The target was a type II toxin-antitoxin system RelE/ParE family toxin from the Bacteroidota/Chlorobiota group.

Target sequence: MKVISSQKFEKDLNKFPKITIDRIITKIKDLETGKENLDIRKLKSGSDYRLRVGDYRIIFEYDKLENETVILLHTVIHRKDAYK

Starting nanobody (VHH), numbered sequentially along the chain: QVQLVESGGGSVQAGGSLRLSCAASGNTSSIYDMGWFRQGPGKEREGVASISLSLDITYYTDSVKGRFTISQDNAKNTIYLQMNSLKPEDTAMYFCAGADLVRFRSFLSGGASYWGRGTQVTVSS

Every structure and binding effect described here was computed, and none was measured.

## Mutant 1: Ser106

The first mutant carried arginine in place of Ser106, a residue in the binder's CDR3 that formed a hydrogen bond with the target's Glu10. The calculation disfavored it, and the starting design remained the incumbent, the best design so far. The mutant could not be placed reliably on the target. Although arginine can pair with glutamate, its long side chain may have been a poor fit where a short hydroxyl already reached the acid.

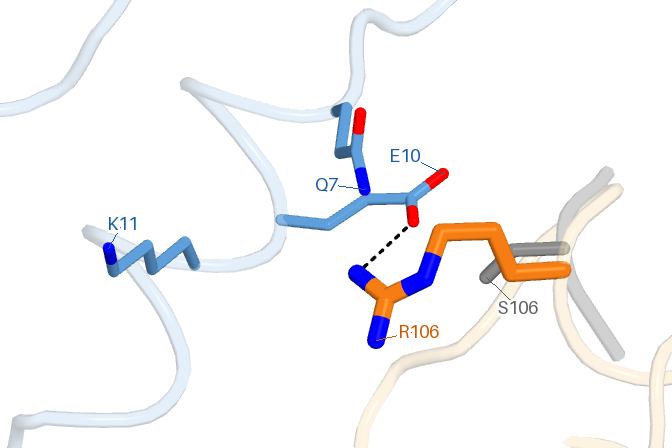
Arginine in place of Ser106 near the target's Gln7, Glu10 and Lys11, with the old side chain in gray, the new one in orange and target residues in blue. These views use one predicted model apiece and draw its polar contacts as dashes; only those that persist from model to model count as bonds in the text.

## Mutant 2: Tyr32, Leu55 and Phe104

This mutant combined phenylalanine in place of Tyr32 (CDR1), tyrosine in place of Leu55 (CDR2) and glycine in place of Phe104 (CDR3). On the target, Tyr32 had hydrogen-bonded to Lys18 and Asp22 and rested on Ile21 and Ile25. Leu55 had lain against Ile25, Ile28 and Lys29, and Phe104 against Ser5, Phe9 and Glu10.

The combination was predicted to be very harmful, and no dependable binding mode emerged. It removed a hydroxyl, enlarged an interface side chain and deleted an aromatic ring all at once, so the loss could not be assigned to any one mutation.

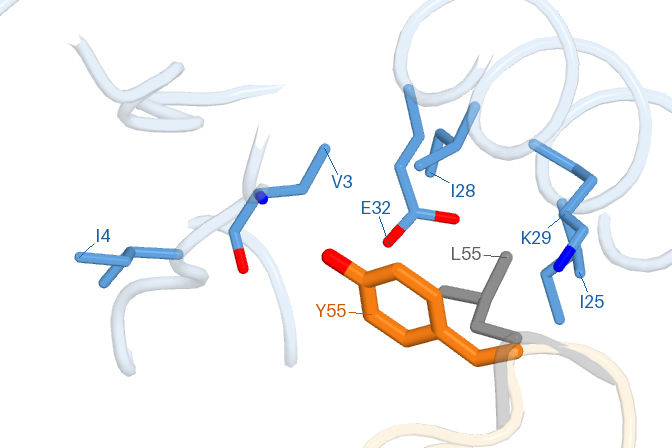
Tyrosine in place of Leu55, laid onto the earlier design's pose, with the target's Val3, Ile4, Ile25, Ile28, Lys29 and Glu32.

## Mutant 3: Leu55

Arginine in place of Leu55 altered only the binder residue that covered the target's Ile25, Ile28 and Lys29. It was computed to be unfavorable, and the position of the binder became uncertain. A positive charge was probably ill suited to a patch formed by isoleucines and a lysine.

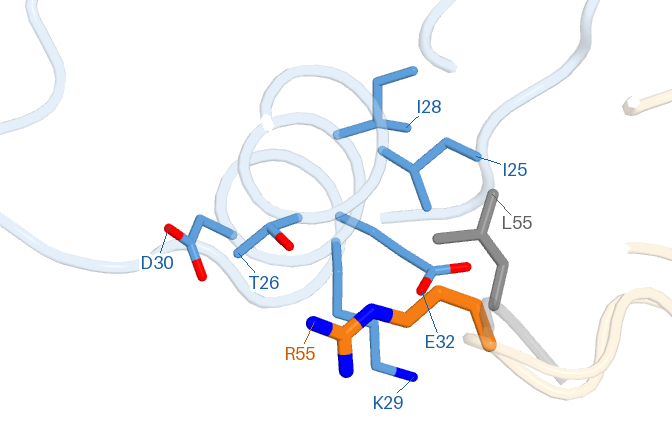
Arginine in place of Leu55, laid onto the earlier design's pose, near the target's Ile25, Ile28, Lys29 and Glu32.

## Mutant 4: Leu55

Methionine in place of Leu55 offered an unbranched, nonpolar side chain to the same target residues, Ile25, Ile28 and Lys29. This mutant was disfavored by the calculation and yielded no trustworthy complex. Charge alone therefore could not account for the sensitivity of the position. The patch seemed to prefer the compact, branched shape of leucine to a longer and more flexible chain.

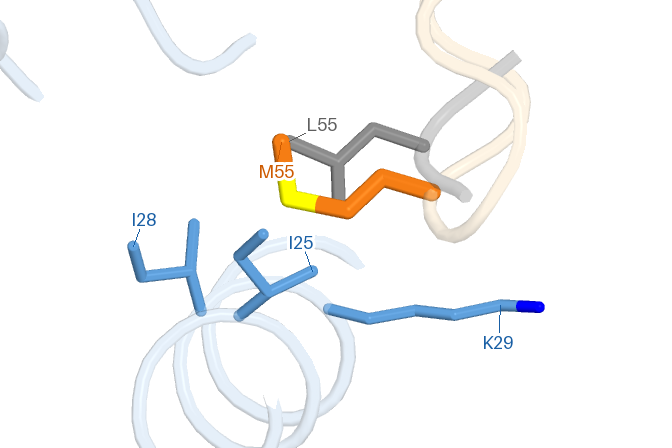
Methionine in place of Leu55, with the target's Ile25, Ile28 and Lys29.

## Mutant 5: Ser54

Threonine in place of Ser54 added a methyl group to a CDR2 residue that only grazed the target's Ile25 and Lys29. The mutation was predicted to be harmless but no improvement, and the incumbent was kept. Thr54 settled against Ile25, a contact apparently too minor to matter.

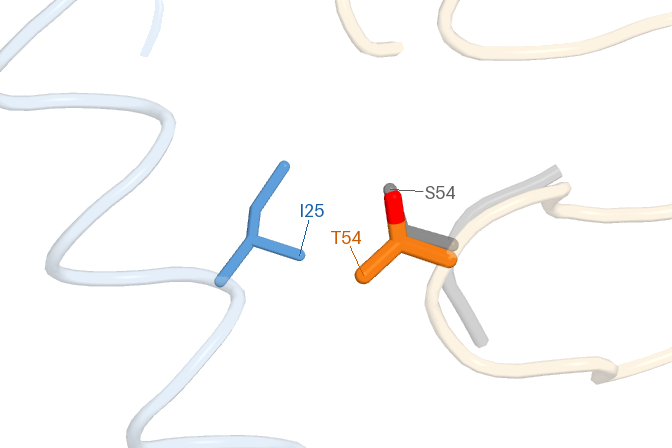
Threonine in place of Ser54, beside the target's Ile25.

## Mutant 6: Ser29

The next mutant had tyrosine in place of Ser29, a CDR1 residue with a backbone hydrogen bond to the target's Lys18. The calculation neither favored nor disfavored it, so it was not carried forward. Tyr29 retained the bond and also leaned on Lys18. A backbone interaction can survive a change of side chain, and the added contact with a flexible lysine probably contributed little.

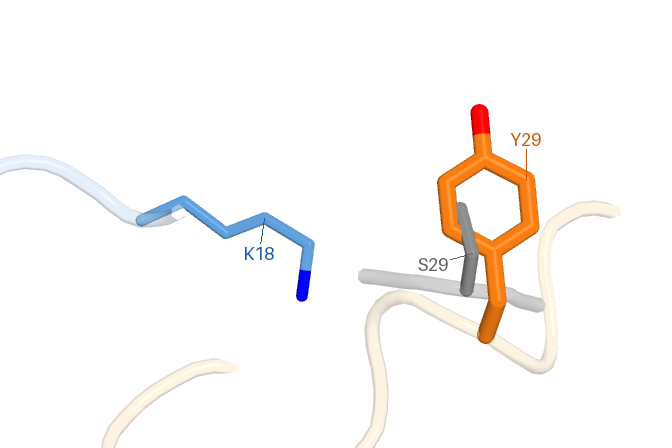
Tyrosine in place of Ser29, beside the target's Lys18.

## Mutant 7: Val102

Proline in place of Val102 changed a CDR3 residue that touched the target's Leu13 and made a backbone hydrogen bond with Asn14. The calculation favored this mutant, which became the incumbent. Pro102 preserved the bond and nestled among Leu13, Asn14, Ile21 and Ile25, while the binder's Phe104 also gained contact with Leu13. The small ring probably filled this largely nonpolar site more completely, and it may have stiffened the loop in a suitable conformation.

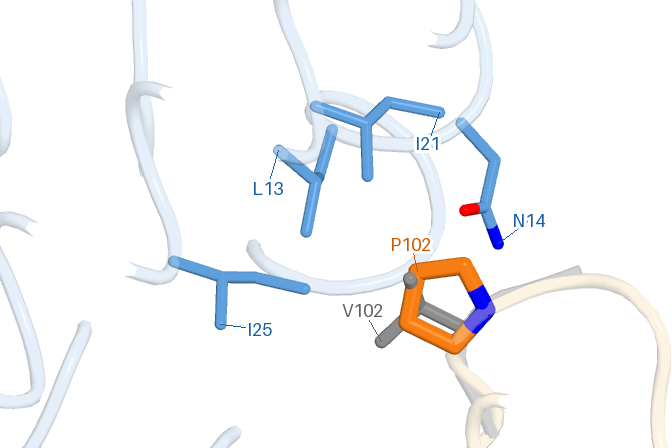
Proline in place of Val102, with the target's Leu13, Asn14, Ile21 and Ile25.

## Mutant 8: Ser54

Tryptophan in place of Ser54 put a large aromatic group where the binder had only brushed the target's Ile25 and Lys29. It was computed to be unfavorable relative to the Pro102 incumbent. Trp54 lay against Ile25, as threonine had, so the contacts did not explain the loss. The position may have tolerated a little extra volume but not the bulk of an indole.

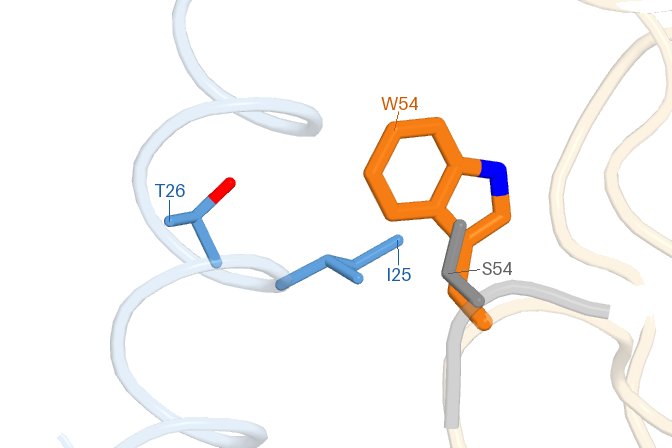
Tryptophan in place of Ser54, with the target's Ile25 and Thr26.

## Mutant 9: Tyr32, Leu55 and Leu101

Three mutations were made together: histidine in place of Tyr32, asparagine in place of Leu55 and threonine in place of Leu101 (CDR3). In the incumbent, Tyr32 hydrogen-bonded to the target's Lys18 and Asp22 and lay over Ile21, Asp22 and Ile25. Leu55 covered Ile25, Ile28 and Lys29, whereas Leu101 made only glancing contact with Asn14.

The mutant was strongly disfavored by the calculation, which could not settle on a bound arrangement. Smaller or more polar side chains plausibly left the target's isoleucines poorly covered, although the share of each mutation remained unknown.

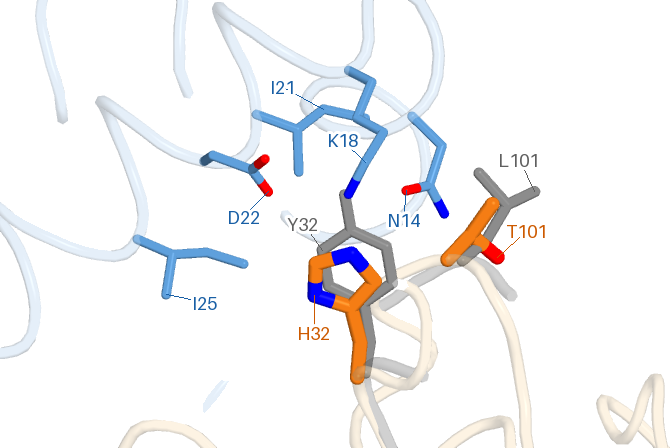
Histidine in place of Tyr32 and threonine in place of Leu101, laid onto the earlier design's pose, with the target's Asn14, Lys18, Ile21, Asp22 and Ile25.

## Mutant 10: Pro102

Leucine in place of Pro102 replaced the ring that sat among the target's Leu13, Asn14, Ile21 and Ile25, with its backbone bonded to Asn14. This single mutation was predicted to be very harmful and left no credible model of the complex. Since both valine and proline had been accommodated, the likely cause was a site too shallow for the longer leucine.

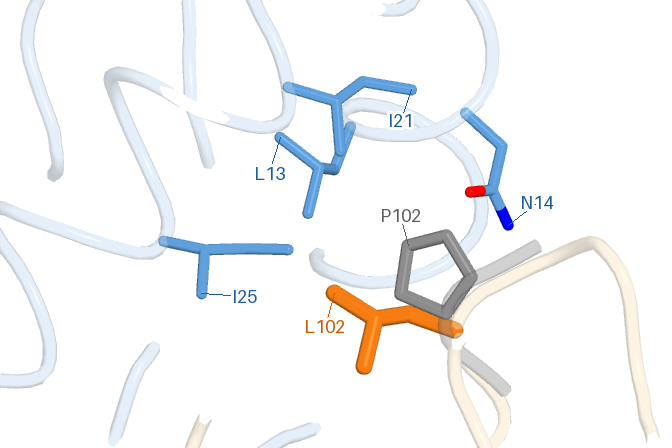
Leucine in place of Pro102, with the target's Leu13, Asn14, Ile21 and Ile25.

## Mutant 11: Ile57, Thr58 and Pro102

This mutant had asparagine in place of Ile57 and glycine in place of Thr58, both in CDR2, together with valine in place of Pro102. Ile57 had touched the target's Val3, and Thr58 had made no steady contact. Pro102 had contacted Leu13, Asn14, Ile21 and Ile25.

The set was computed to be favorable, and all three mutations passed into the new incumbent. The binder shifted and engaged the target's N-terminus more closely. Asn57 lay against Lys2 and hydrogen-bonded to Glu32 and the backbone of Val3, while Gly58 formed a backbone hydrogen bond with Lys2. The binder's Tyr59 also bonded to the Val3 backbone, and Leu55 gained contact with Val3. Val102 touched Leu13 and Ile25 and kept the bond to Asn14. There were apparent costs: Phe104 lost contact with Glu10 and Leu13, and the framework residue Asp62 approached the like-charged Glu66 of the target.

Because proline had earlier been preferred to valine, the new CDR2 hydrogen bonds were the likelier source of the gain, but this mutant isolated none of its mutations.

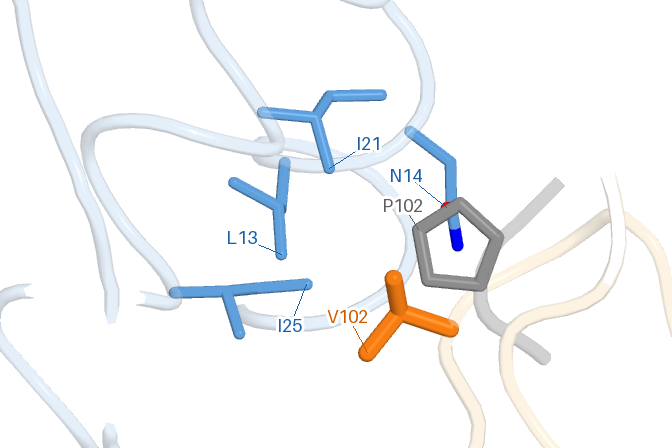
Valine in place of Pro102, with the target's Leu13, Asn14, Ile21 and Ile25.

## Mutant 12: Tyr32, Leu55 and Leu101

Lysine in place of Tyr32 was combined with valine in place of Leu55 and threonine in place of Leu101. Tyr32 had been bonded to the target's Lys18 and Asp22 and in contact with Ile21 and Ile25. In the shifted pose, Leu55 had touched Val3, Ile28 and Lys29, and Leu101 had rested on Asn14.

The calculation disfavored the combination by a wide margin and found no convincing placement for it. Lysine might have been repelled by Lys18, and the shorter side chains might have left gaps, but these effects could not be separated.

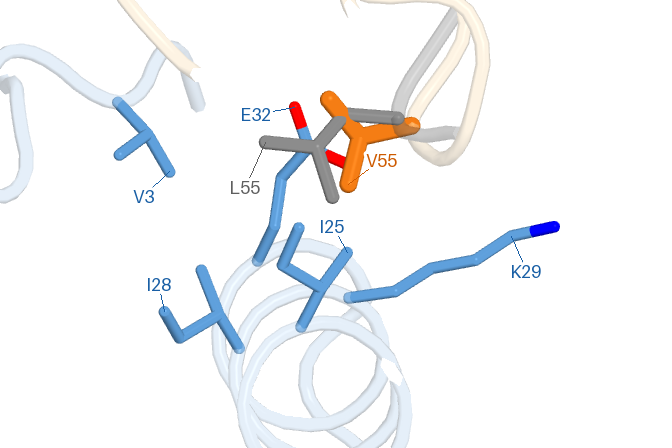
Valine in place of Leu55, laid onto the earlier design's pose, with the target's Val3, Ile25, Ile28, Lys29 and Glu32.

## Mutant 13: Asn57

Serine in place of Asn57 shortened the residue that touched the target's Lys2 and hydrogen-bonded to Glu32 and the Val3 backbone. The mutation was predicted to be harmful. Ser57 held only the bond to Glu32, and in CDR3, Phe104 lost contact with the target's Val3 and Arg105 with Ile4. The longer amide of asparagine, with separate donor and acceptor groups, seemed better able to bridge the target's strand and helix.

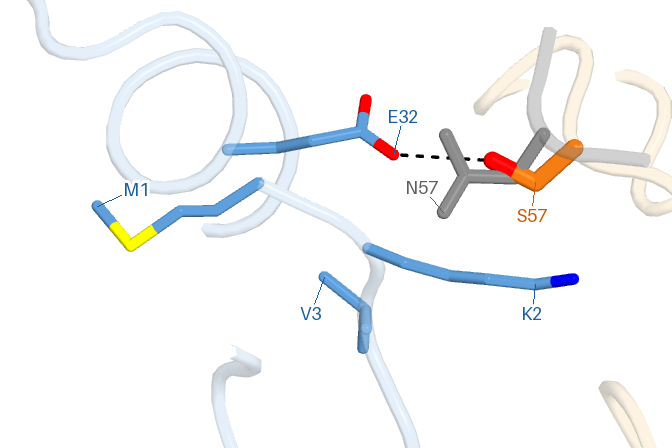
Serine in place of Asn57, with the target's Met1, Lys2, Val3 and Glu32.

## Mutant 14: Tyr59

Glutamate in place of Tyr59 replaced the CDR2 residue that hydrogen-bonded to the backbone of the target's Val3. It was computed to be highly unfavorable, and the binding mode was no longer well defined. Glutamate lacked both the aromatic surface and the donor hydroxyl of tyrosine, and its charge was probably costly to bury against the strand.

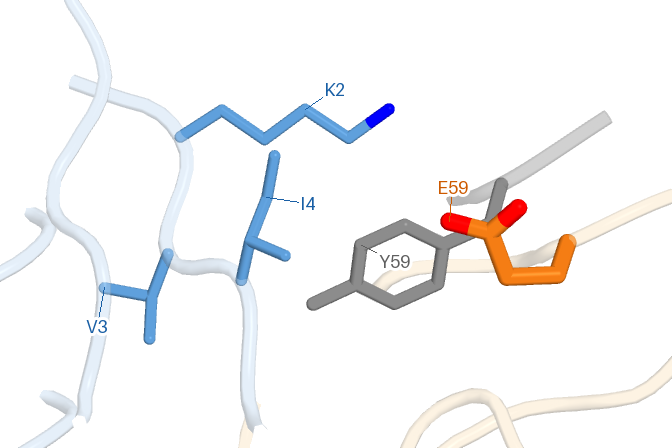
Glutamate in place of Tyr59, with the target's Lys2, Val3 and Ile4.

## Mutant 15: Ser30

Glycine in place of Ser30 removed a CDR1 side chain that lay just within reach of the target's Lys18. The effect was computed to be about neutral, and the incumbent stood. Gly30 remained marginal to the interface, although the binder's Tyr32 lost its hydrogen bond to Lys18. Neither the serine side chain nor that particular bond appeared essential.

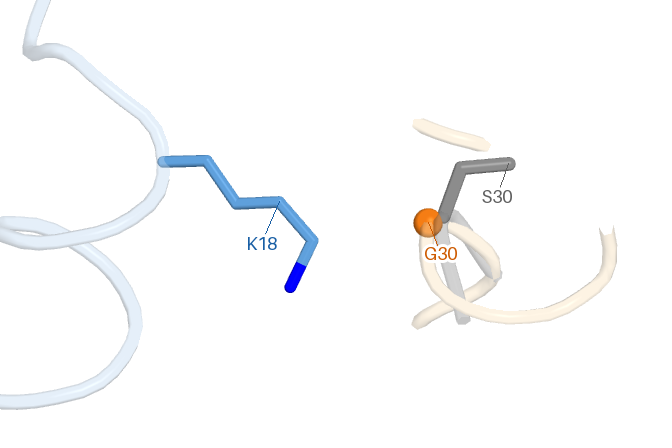
Glycine in place of Ser30, near the target's Lys18.

## Mutant 16: Leu101

Tyrosine in place of Leu101 changed the CDR3 residue that rested on the target's Asn14. The mutation was predicted to be helpful and was retained. Tyr101 had the same partner, so the contacts alone did not account for the gain. A flat ring with a polar tip may have suited the asparagine amide better than an aliphatic side chain did.

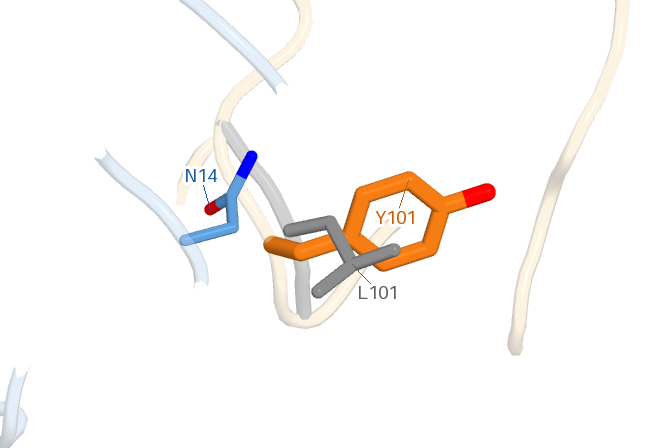
Tyrosine in place of Leu101, beside the target's Asn14.

## The resulting design and the target's preferences

Mutant 16 was the best design overall, strongly favored over the start by the calculation and modelled with a confident interface. It differed from the start by Asn57, Gly58 and Tyr101, position 102 having returned to valine.

Final sequence: QVQLVESGGGSVQAGGSLRLSCAASGNTSSIYDMGWFRQGPGKEREGVASISLSLDNGYYTDSVKGRFTISQDNAKNTIYLQMNSLKPEDTAMYFCAGADYVRFRSFLSGGASYWGRGTQVTVSS

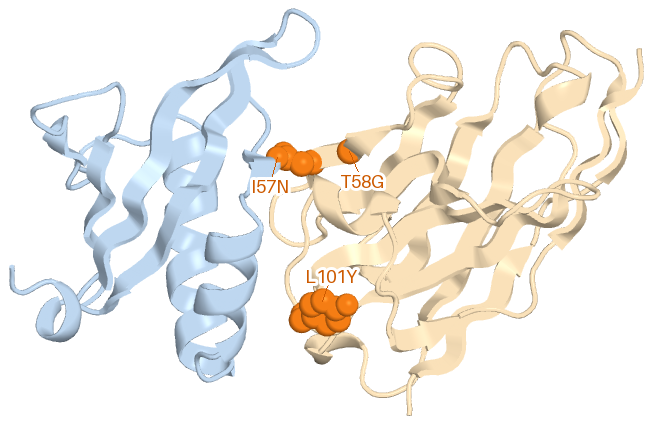
The final complex, with the target in pale blue, the binder in pale orange and the side chains that differ from the start as orange spheres.

The predictions favored closely fitted nonpolar side chains against the target's helices. Leucine at binder position 55 covered Val3, Ile28 and Lys29, and position 102 needed a compact residue, valine or proline, against Leu13 and Ile25. Tyrosine was preferred to leucine at 101, over Asn14. Tyr32 joined contact with Ile21 and Ile25 to hydrogen bonds with Lys18 and Asp22, although it was never changed alone.

At the target's N-terminus, the predictions favored hydrogen bonding by Asn57 and Tyr59, accompanied by the backbone of Gly58. Nearby, the binder's Phe104, also never changed alone, lay against Val3, Ser5 and Leu73, and Arg105 against Ile4. The target's Glu10 accepted a hydrogen bond from Ser106 and a salt bridge from Arg103. Framework Lys65 paired with Glu66 and Glu68, though the value of these salt bridges was untested.

The mutations to avoid, on these predictions, were arginine or methionine at 55, leucine at 102, serine at 57, glutamate at 59, arginine at 106 and tryptophan at 54, as well as the combinations that replaced Tyr32 and Leu55 together. Positions 29 and 30 tolerated the changes tried but offered no computed gain.